# Fitting a minibinder to the helices of a death-on-curing toxin

How can a small β-sheet cover a surface where hydrocarbon side chains sit among carboxylates and arginines? Burying hydrocarbon is generally favourable, but stripping water from a charge is costly without a partner. That was the problem at this mostly helical site on a type II toxin-antitoxin system death-on-curing family toxin from an Acidimicrobiia bacterium.

Target sequence: MASRYLTVVEVLAIHQALVDEFGVVSGVRDMGALESAVFRPQTGYYDDPIAEAAALMESLIKNHPFFDGNKRVGLAAADIHLRMNGWYIVGDPRSIADNIIELIEERRLDQMTLDDLLRETTEER

Starting binder: MYRLVDIKKIKYDGKKYIVLEMEDEDDDDDDDDDESPDQISPSKYYILDKNGKVIGKIYIFLIL

Folding the sequences together gives this model.
Amino acid sequence: MASRYLTVVEVLAIHQALVDEFGVVSGVRDMGALESAVFRPQTGYYDDPIAEAAALMESLIKNHPFFDGNKRVGLAAADIHLRMNGWYIVGDPRSIADNIIELIEERRLDQMTLDDLLRETTEER
Amino acid sequence: MYRLVDIKKIKYDGKKYIVLEMEDEDDDDDDDDDESPDQISPSKYYILDKNGKVIGKIYIFLIL
């Protein structure tokens, strides 16, 4: 089945929810960067929803489309993408977040390392 | 049962959208005896265009 993809407006809504919950600075720093990140999973280059979610998360984190909250939006958007397509993160969310931070600190965060992380911690349902 | 918690507005590409935040009020339905360790009540958001048509629906589970 073809994947369902998040739209720009949906990612904006995710970010707004995180602004409200965590009091992060609101605002889009670079709309083009946001649009690029949102469309990357839809290029047909990625084989399954896990690969697509990894690409979405990498792009949201690295393209830095928002002034604040890009890591949180990245993970939330990836989780939502997975769930929309029948995949569910079953690992401990705190451990997953810590692994993402570790990848960033070690300068190893990319689509392939995120794919590995998500694939280890996600099940099809 | 879900209830409306908040209404937000988003502007994108010259268009306005309404975001309805919904909250699940009855997460204690009949699963009081169901001990699922991954039972998390999500935040539910409906995105409407200017005509009131639902164009998106998202559930947010992971807040870090």
């Amino acid at each position: 089945m073809a994947s369902r993809y998040l739209t720009v407006v949906e990612v904006l809504a995710i970010h707004q929810a995180l602004v409200d919950e965590f009091g992060v600075v609101s605002g889009v720093r670079d709309m083009g960067a946001l649009e690029s990140a949102v469309f990357r999973p839809q290029t047909g280059y990625y084989d399954d929803p896990i690969a697509e979610a990894a690409a979405l998360m990498e792009s949201l984190i690295k393209n830095h489309p928002f002034f604040d909250g890009n890591k949180r939006v990245g993970l939330a958007a990836a989780d939502i993408h997975l769930r929309m397509n029948g995949w569910y993160i079953v690992g401990d969310p705190r451990s997953i977040a810590d692994n993402i931070i570790e990848l960033i600190e070690e300068r190893r965060l990319d689509q392939m390392t995120l794919d590995d992380l998500l694939r280890e911690t996600t099940e099809e349902r | 049962m879900y209830r409306l918690v908040d209404i937000k507005k988003i502007k994108y590409d010259g268009k306005k959208y309404i975001v309805l935040e919904m909250e699940d009020e009855d997460d204690d339905d009949d699963d009081d005896d169901d001990e699922s360790p991954d039972q998390i009540s999500p935040s539910k958001y409906y995105i409407l265009d200017k005509n009131g048509k639902v164009i998106g629906k998202i559930y947010i589970f992971l807040i870090l």

Every structure and binding outcome here was computed, not measured. Each variant was made from, and compared with, the running best. Target residues are labelled as such; all others are the binder's.

## Asp13→Arg + Asp38→Asn

This pair was expected to help and became the running best. Neither loop aspartate had a steady target contact, but Arg13 formed a salt bridge with target Glu35. Asn38 remained unengaged, making the new charge pair the likelier cause.

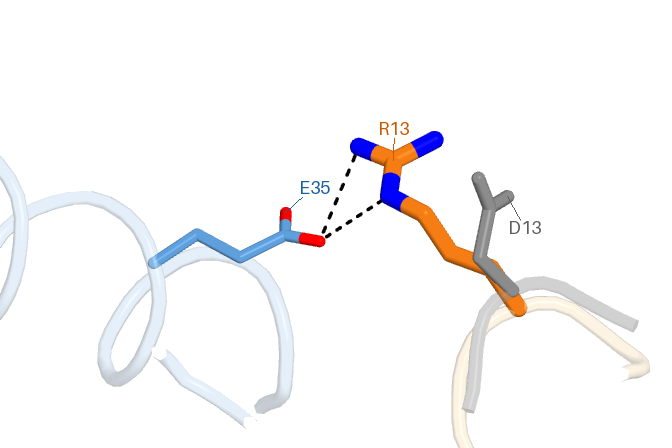
Asp13→Arg beside target Glu35, with the old side chain gray, the new one orange and the target blue. Throughout, dashed lines are the polar contacts of just the one model drawn; some don't hold up in repeat predictions, and the text doesn't count them.

## Lys11→Met + Tyr17→Arg + Tyr45→His

By the model, this variant was far less likely to bind, and it was dropped. Tyr17 and Tyr45 had covered target Val9 and Ala17, respectively. More polar replacements may have suited those nonpolar spots poorly, but no reliable complex emerged to check.

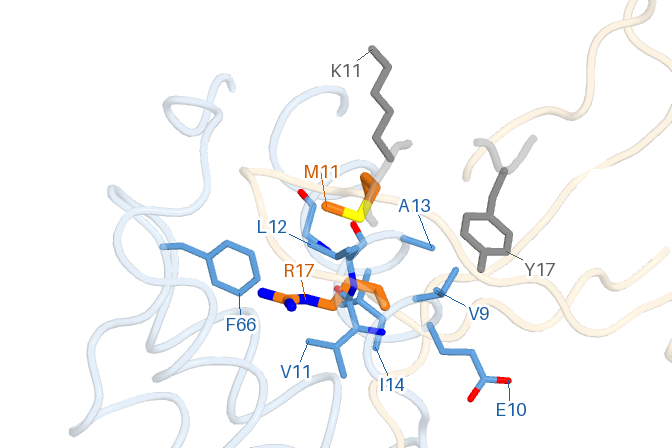
Tyr17→Arg and Lys11→Met overlaid on the earlier pose, with target Val9 and Leu12.

## Asp6→Val + Lys8→Ser + Ile58→Leu

Predicted binding became more likely, and all three mutations were kept. On the first strand, Val6 removed a negative charge near target Asp20, while Ser8 exchanged lysine's salt bridge to that aspartate for a hydrogen bond to target Gln16. Leu58 preserved the packing against target Glu10, Ala13, Ile14 and Ile80. Reduced repulsion plausibly contributed.

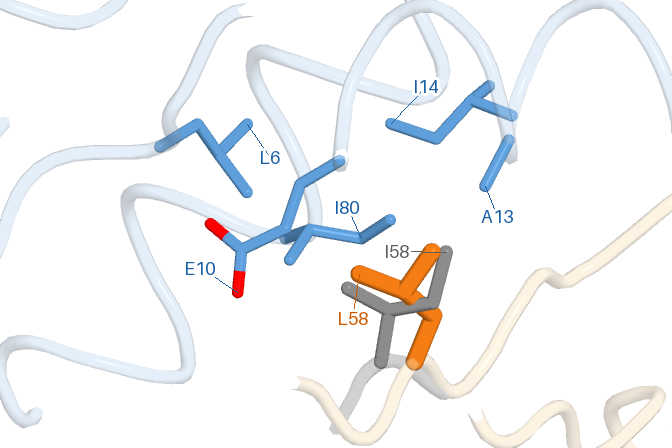
Ile58→Leu among target Glu10, Ala13, Ile14 and Ile80.

## Ser8→Arg + Gln39→Met + Leu58→Arg

These mutations were expected to hurt badly and were discarded. The binder could not be placed with confidence. Arg58 brought charge to a largely hydrophobic patch, a likely problem, although Ser8's bond to target Gln16 was also at stake.

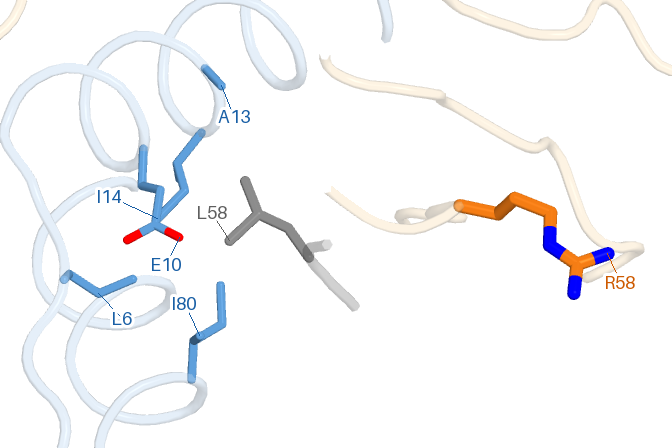
Leu58→Arg overlaid on the earlier pose, with target Ile14 and Ile80.

## Glu21→Lys + Leu58→Ala

The model rated this pair less likely to bind, so the running best stood. Lys21 turned repulsion from target Asp20 and Glu21 into salt bridges, but Ala58 hardly reached target Ile14 and Ile80. The lost packing apparently outweighed the better charge match.

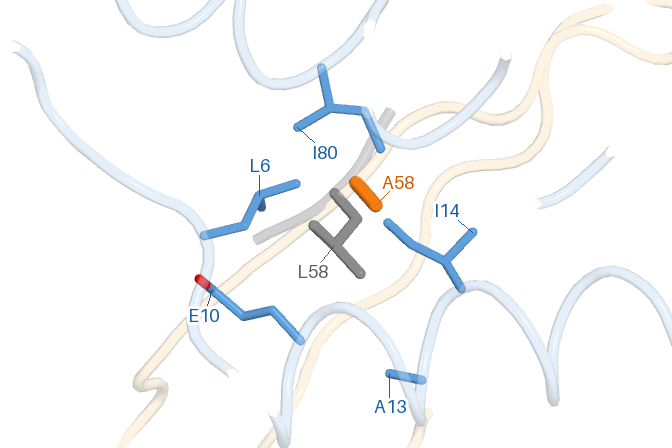
Leu58→Ala with target Ala13, Ile14 and Ile80.

## Arg3→Tyr + Ile40→Pro + Leu64→Pro

Expected to help, this set was carried forward. Terminal Leu64 had rested against target Arg72 and Leu75; Pro64 instead met target Phe22, and proline rings often pair well with aromatics. Ile60 also took over target Ile80 from Leu58. Positions 3 and 40 made no lasting contacts, though indirect effects remained possible.

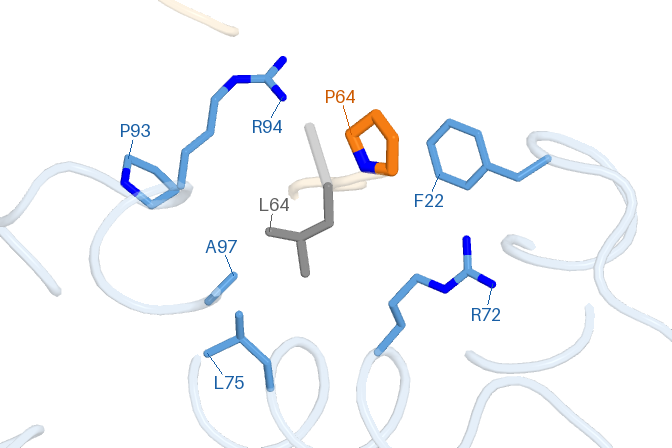
Leu64→Pro with target Phe22, Arg72 and Leu75.

## Glu23→Lys + Ile55→Val + Ile63→Val

Predicted binding was essentially unchanged, and the variant was set aside. Shortening residue 63 moved its contact from target Pro93 to Arg94. Position 23 stayed off the interface, and position 55 still only grazed target Glu10.

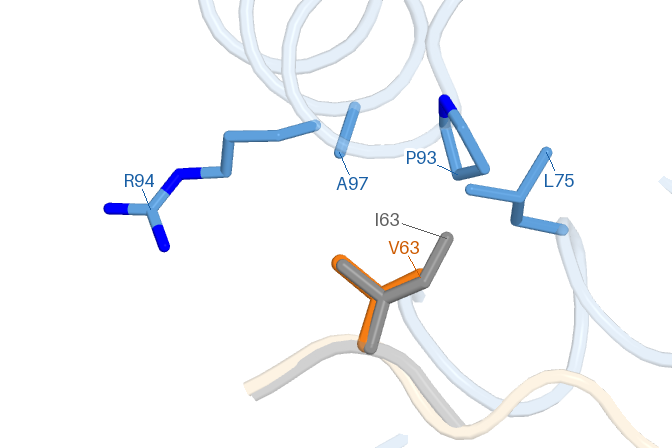
Ile63→Val near target Pro93 and Arg94.

## Ser8→Lys + Tyr59→Pro + Ile63→Val

This combination was expected to hurt and was not kept. Lys8 still touched target Gln16, while Val63 shifted to target Leu18 and Phe22. The backbone hydrogen bond to target Arg83 passed from residue 59 to Ile60, which lost target Ile14 and Ile80. That rearrangement of the fourth strand may explain the setback.

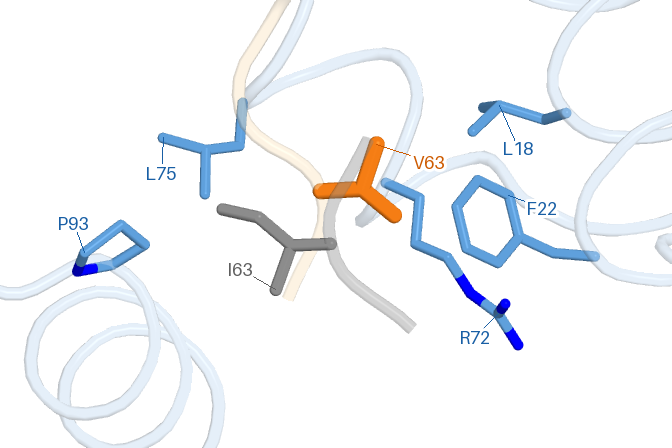
Ile63→Val with target Leu18, Phe22 and Pro93.

## Ser8→Asp + Tyr17→Met + Tyr45→Phe + Ile60→Val

Binding was far less likely, by the model, and nothing was retained. The original residues had contacted target Gln16, Val9, Ala17, Ile14 and Ile80. Asp8 may also have repelled target Asp20, but without a dependable structure the cause stayed open.

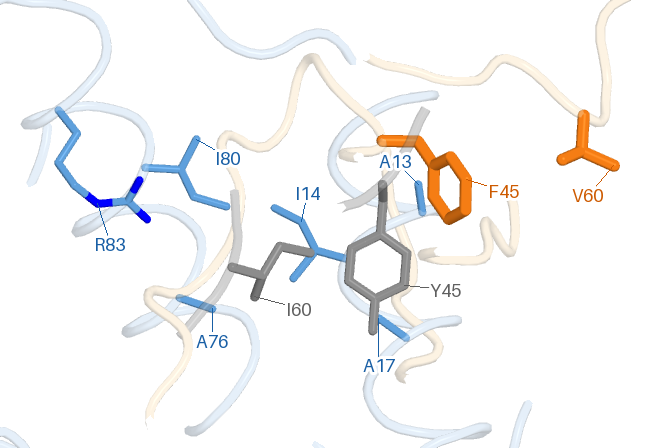
Ile60→Val and Tyr45→Phe overlaid on the earlier pose, with target Ile14, Ala17 and Ile80.

## Glu21→Lys + Gly56→Ala + Tyr59→Pro

The variant was about as likely to bind in the model, leaving the running best in place. Lys21 paired with target Glu21 and Ala56 added packing against target Glu10, while Pro59 lost the backbone bond to target Arg83. Gains and losses perhaps cancelled.

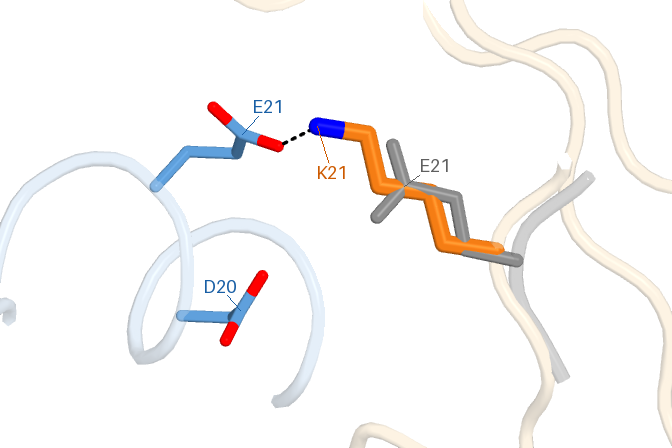
Glu21→Lys opposite target Asp20 and Glu21.

## Ile7→Lys + Tyr12→Ile + Tyr17→Asn + Lys57→Glu

This set was expected to hurt severely and was rejected. No trustworthy placement emerged. Tyr12 had spanned target Val8, Val9, Leu12 and Met31 while hydrogen bonding to target Glu35, a double role isoleucine cannot fill. Ile7 and Tyr17 had also supplied packing, so the blame could be shared.

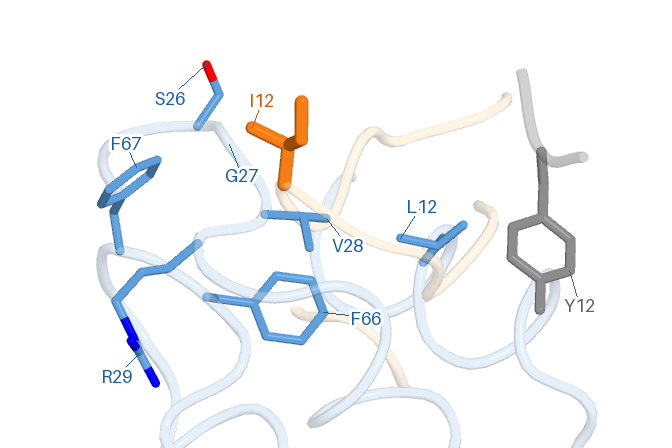
Tyr12→Ile overlaid on the earlier pose, with target Leu12, Val28 and Phe66.

## Ile7→Ala + Tyr59→Phe + Ile63→Asp

Much less likely to bind by the model, this variant went no further. Ala7 lost isoleucine's contacts with target Ala17 and Asp20, Phe59 lacked the backbone bond to target Arg83, and Asp63 only brushed target Pro93. The three losses probably added up.

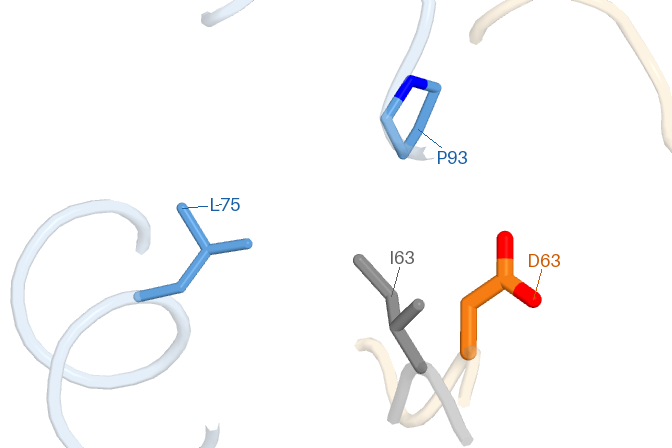
Ile63→Asp near target Leu75 and Pro93.

## Ile10→Trp + Tyr59→Asp + Ile60→Leu

The mutations were expected to hurt greatly and were abandoned. With the binding geometry unresolved, explanations were tentative: tryptophan may have crowded target Leu12 and Ala13, where Ile10 had fitted, and aspartate, a poor strand former, may have unsettled the fourth strand.

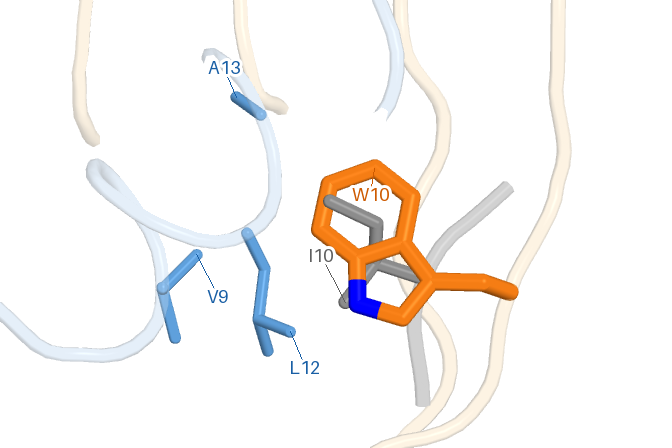
Ile10→Trp with target Val9, Leu12 and Ala13.

## Arg13→Lys + Ile55→Pro + Phe61→Trp

Modelled binding became far less likely, so the running best stayed. Arg13 had paired with target Glu35, and Phe61 had leaned on target Arg83. Ile55 scarcely touched the target, but proline there could have disrupted its strand. No convincing complex was available to separate these effects.

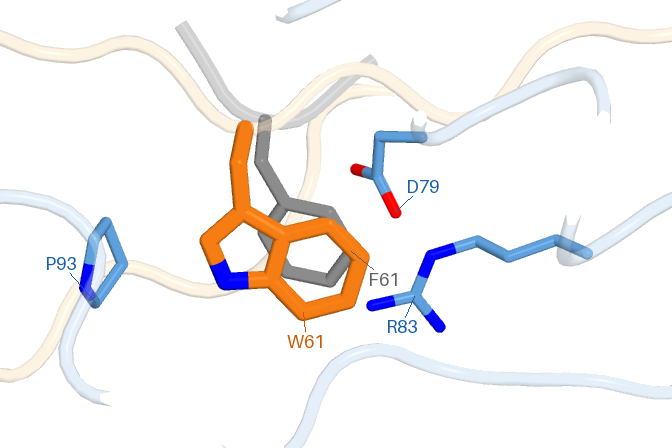
Phe61→Trp with target Asp79, Arg83 and Pro93.

## Tyr17→His + Leu58→Ala + Tyr59→His + Phe61→Pro

Together these were expected to hurt substantially, and none survived. The replaced residues had engaged target Val9, Glu10 and Arg83. The variant's placement was uncertain, but trimming Leu58 and putting proline in the same strand plausibly damaged both packing and backbone shape.

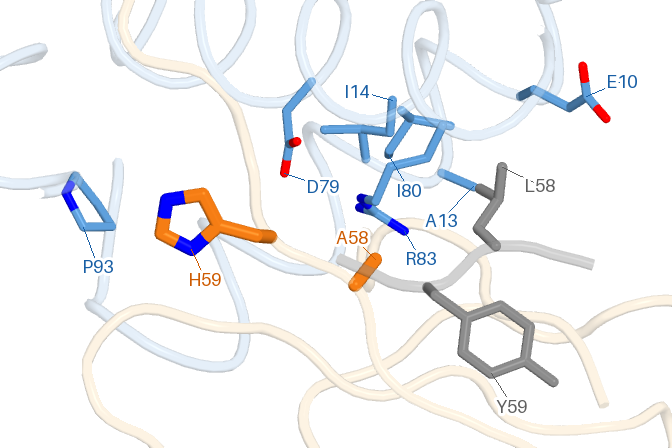
Leu58→Ala and Tyr59→His overlaid on the earlier pose, with target Glu10, Ile80 and Arg83.

## Phe61→Arg + Ile63→Trp + Pro64→Lys

This trio was expected neither to help nor to hurt, and was not adopted. Arg61 gained a salt bridge to target Asp79 but sat near the like charge of target Arg83. Trp63 added contact with target Leu75, while Lys64 largely lost target Phe22, suggesting an even trade.

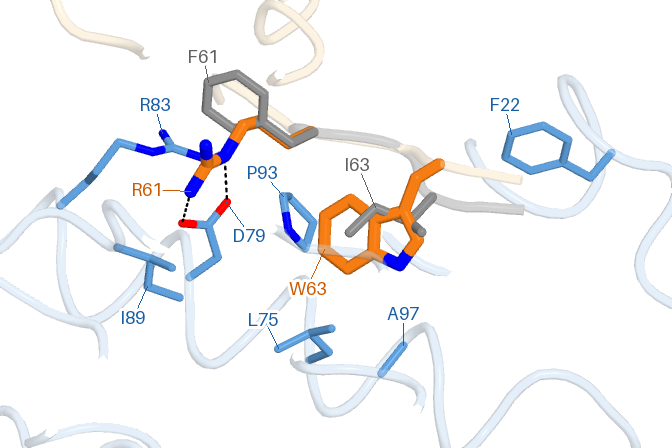
Ile63→Trp and Phe61→Arg with target Leu75, Asp79, Arg83 and Pro93.

## Glu21→Lys + Pro42→Met + Gly56→Ala + Phe61→Leu

By the model, this variant was more likely to bind, and it became the running best. Leu61 packed against target Leu75 and Pro93, whereas phenylalanine had met target Arg83. Met42 only skimmed the target, but nearby Pro40 gained target Pro93 and Arg94.

Lys21 again paired with target Glu21, and Ala56 met target Glu10. Those two mutations had brought no net gain alongside Pro59, so either that proline had masked their benefit or the new nonpolar packing mattered more.

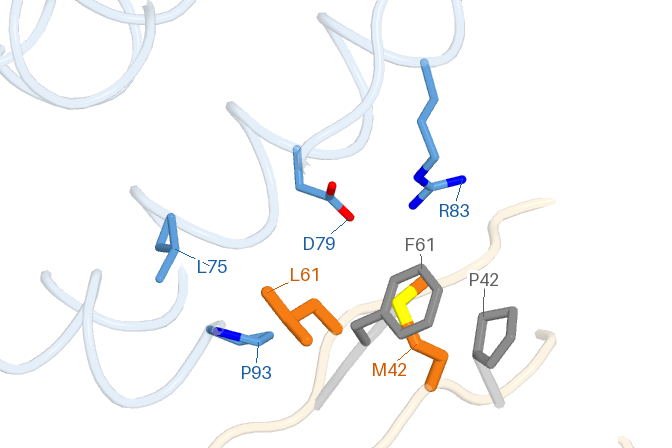
Phe61→Leu and Pro42→Met with target Leu75, Asp79, Arg83 and Pro93.

## Ile10→Leu + Tyr12→Met + Tyr17→Arg

These mutations were expected to hurt heavily and were left out. No credible binding mode appeared. The original residues had jointly covered the area around target Val9 and Leu12, so removing both aromatic rings and adding a charge probably undermined that cluster.

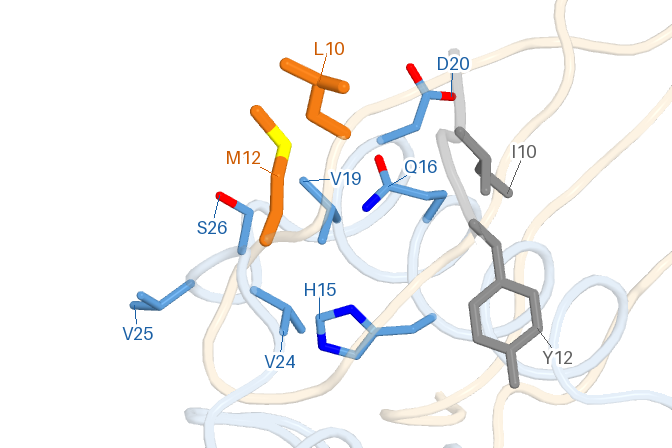
Tyr12→Met and Ile10→Leu overlaid on the earlier pose, with target His15, Gln16 and Val19.

## What this target wants from a binder

The overall best was the Glu21→Lys + Pro42→Met + Gly56→Ala + Phe61→Leu variant, which inherited Tyr3, Val6, Ser8, Arg13, Asn38, Pro40, Leu58 and Pro64. It was predicted to be far more likely to bind than the starting design.

Final binder: MYYLVVISKIKYRGKKYIVLKMEDEDDDDDDDDDESPNQPSMSKYYILDKNGKVIAKLYILLIP

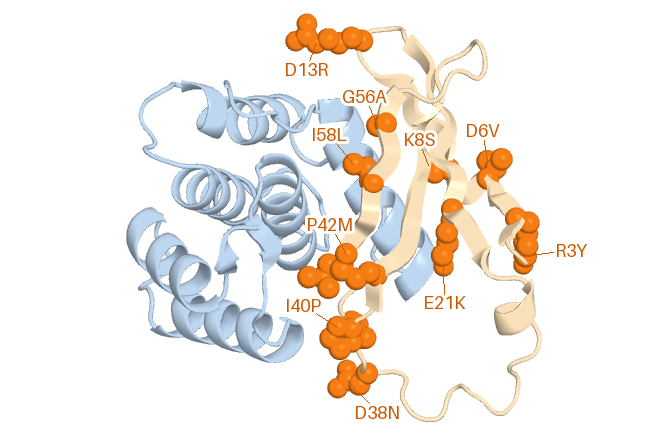
The final complex, with the target pale blue, the binder pale orange and side chains that differ from the start as orange spheres.

The predictions favored a hydrophobic sheet face, with Ile10, Tyr12, Tyr17, Val19, Tyr45 and Ile47 along the target helix bearing Val9, Leu12, Ala13 and Ala17. They also favored aliphatic side chains at 58 and 60 against target Ile80 and Ile14, and at 61 and 63 against target Leu75 and Pro93, with Pro64 beside target Phe22.

Around that core, the preferred design matched polar partners: Tyr12 and Arg13 with target Glu35, Ser8 with target Gln16, Lys21 with target Glu21, and the Tyr59 backbone with target Arg83.

The predictions disfavored variants that replaced Ile10, Tyr12 or Tyr17, made residue 58 tiny or charged, or put aspartate at 8, 59 or 63. Proline in the fourth strand never accompanied a gain. Because mutations always came in groups, each of these single-position preferences remains an inference.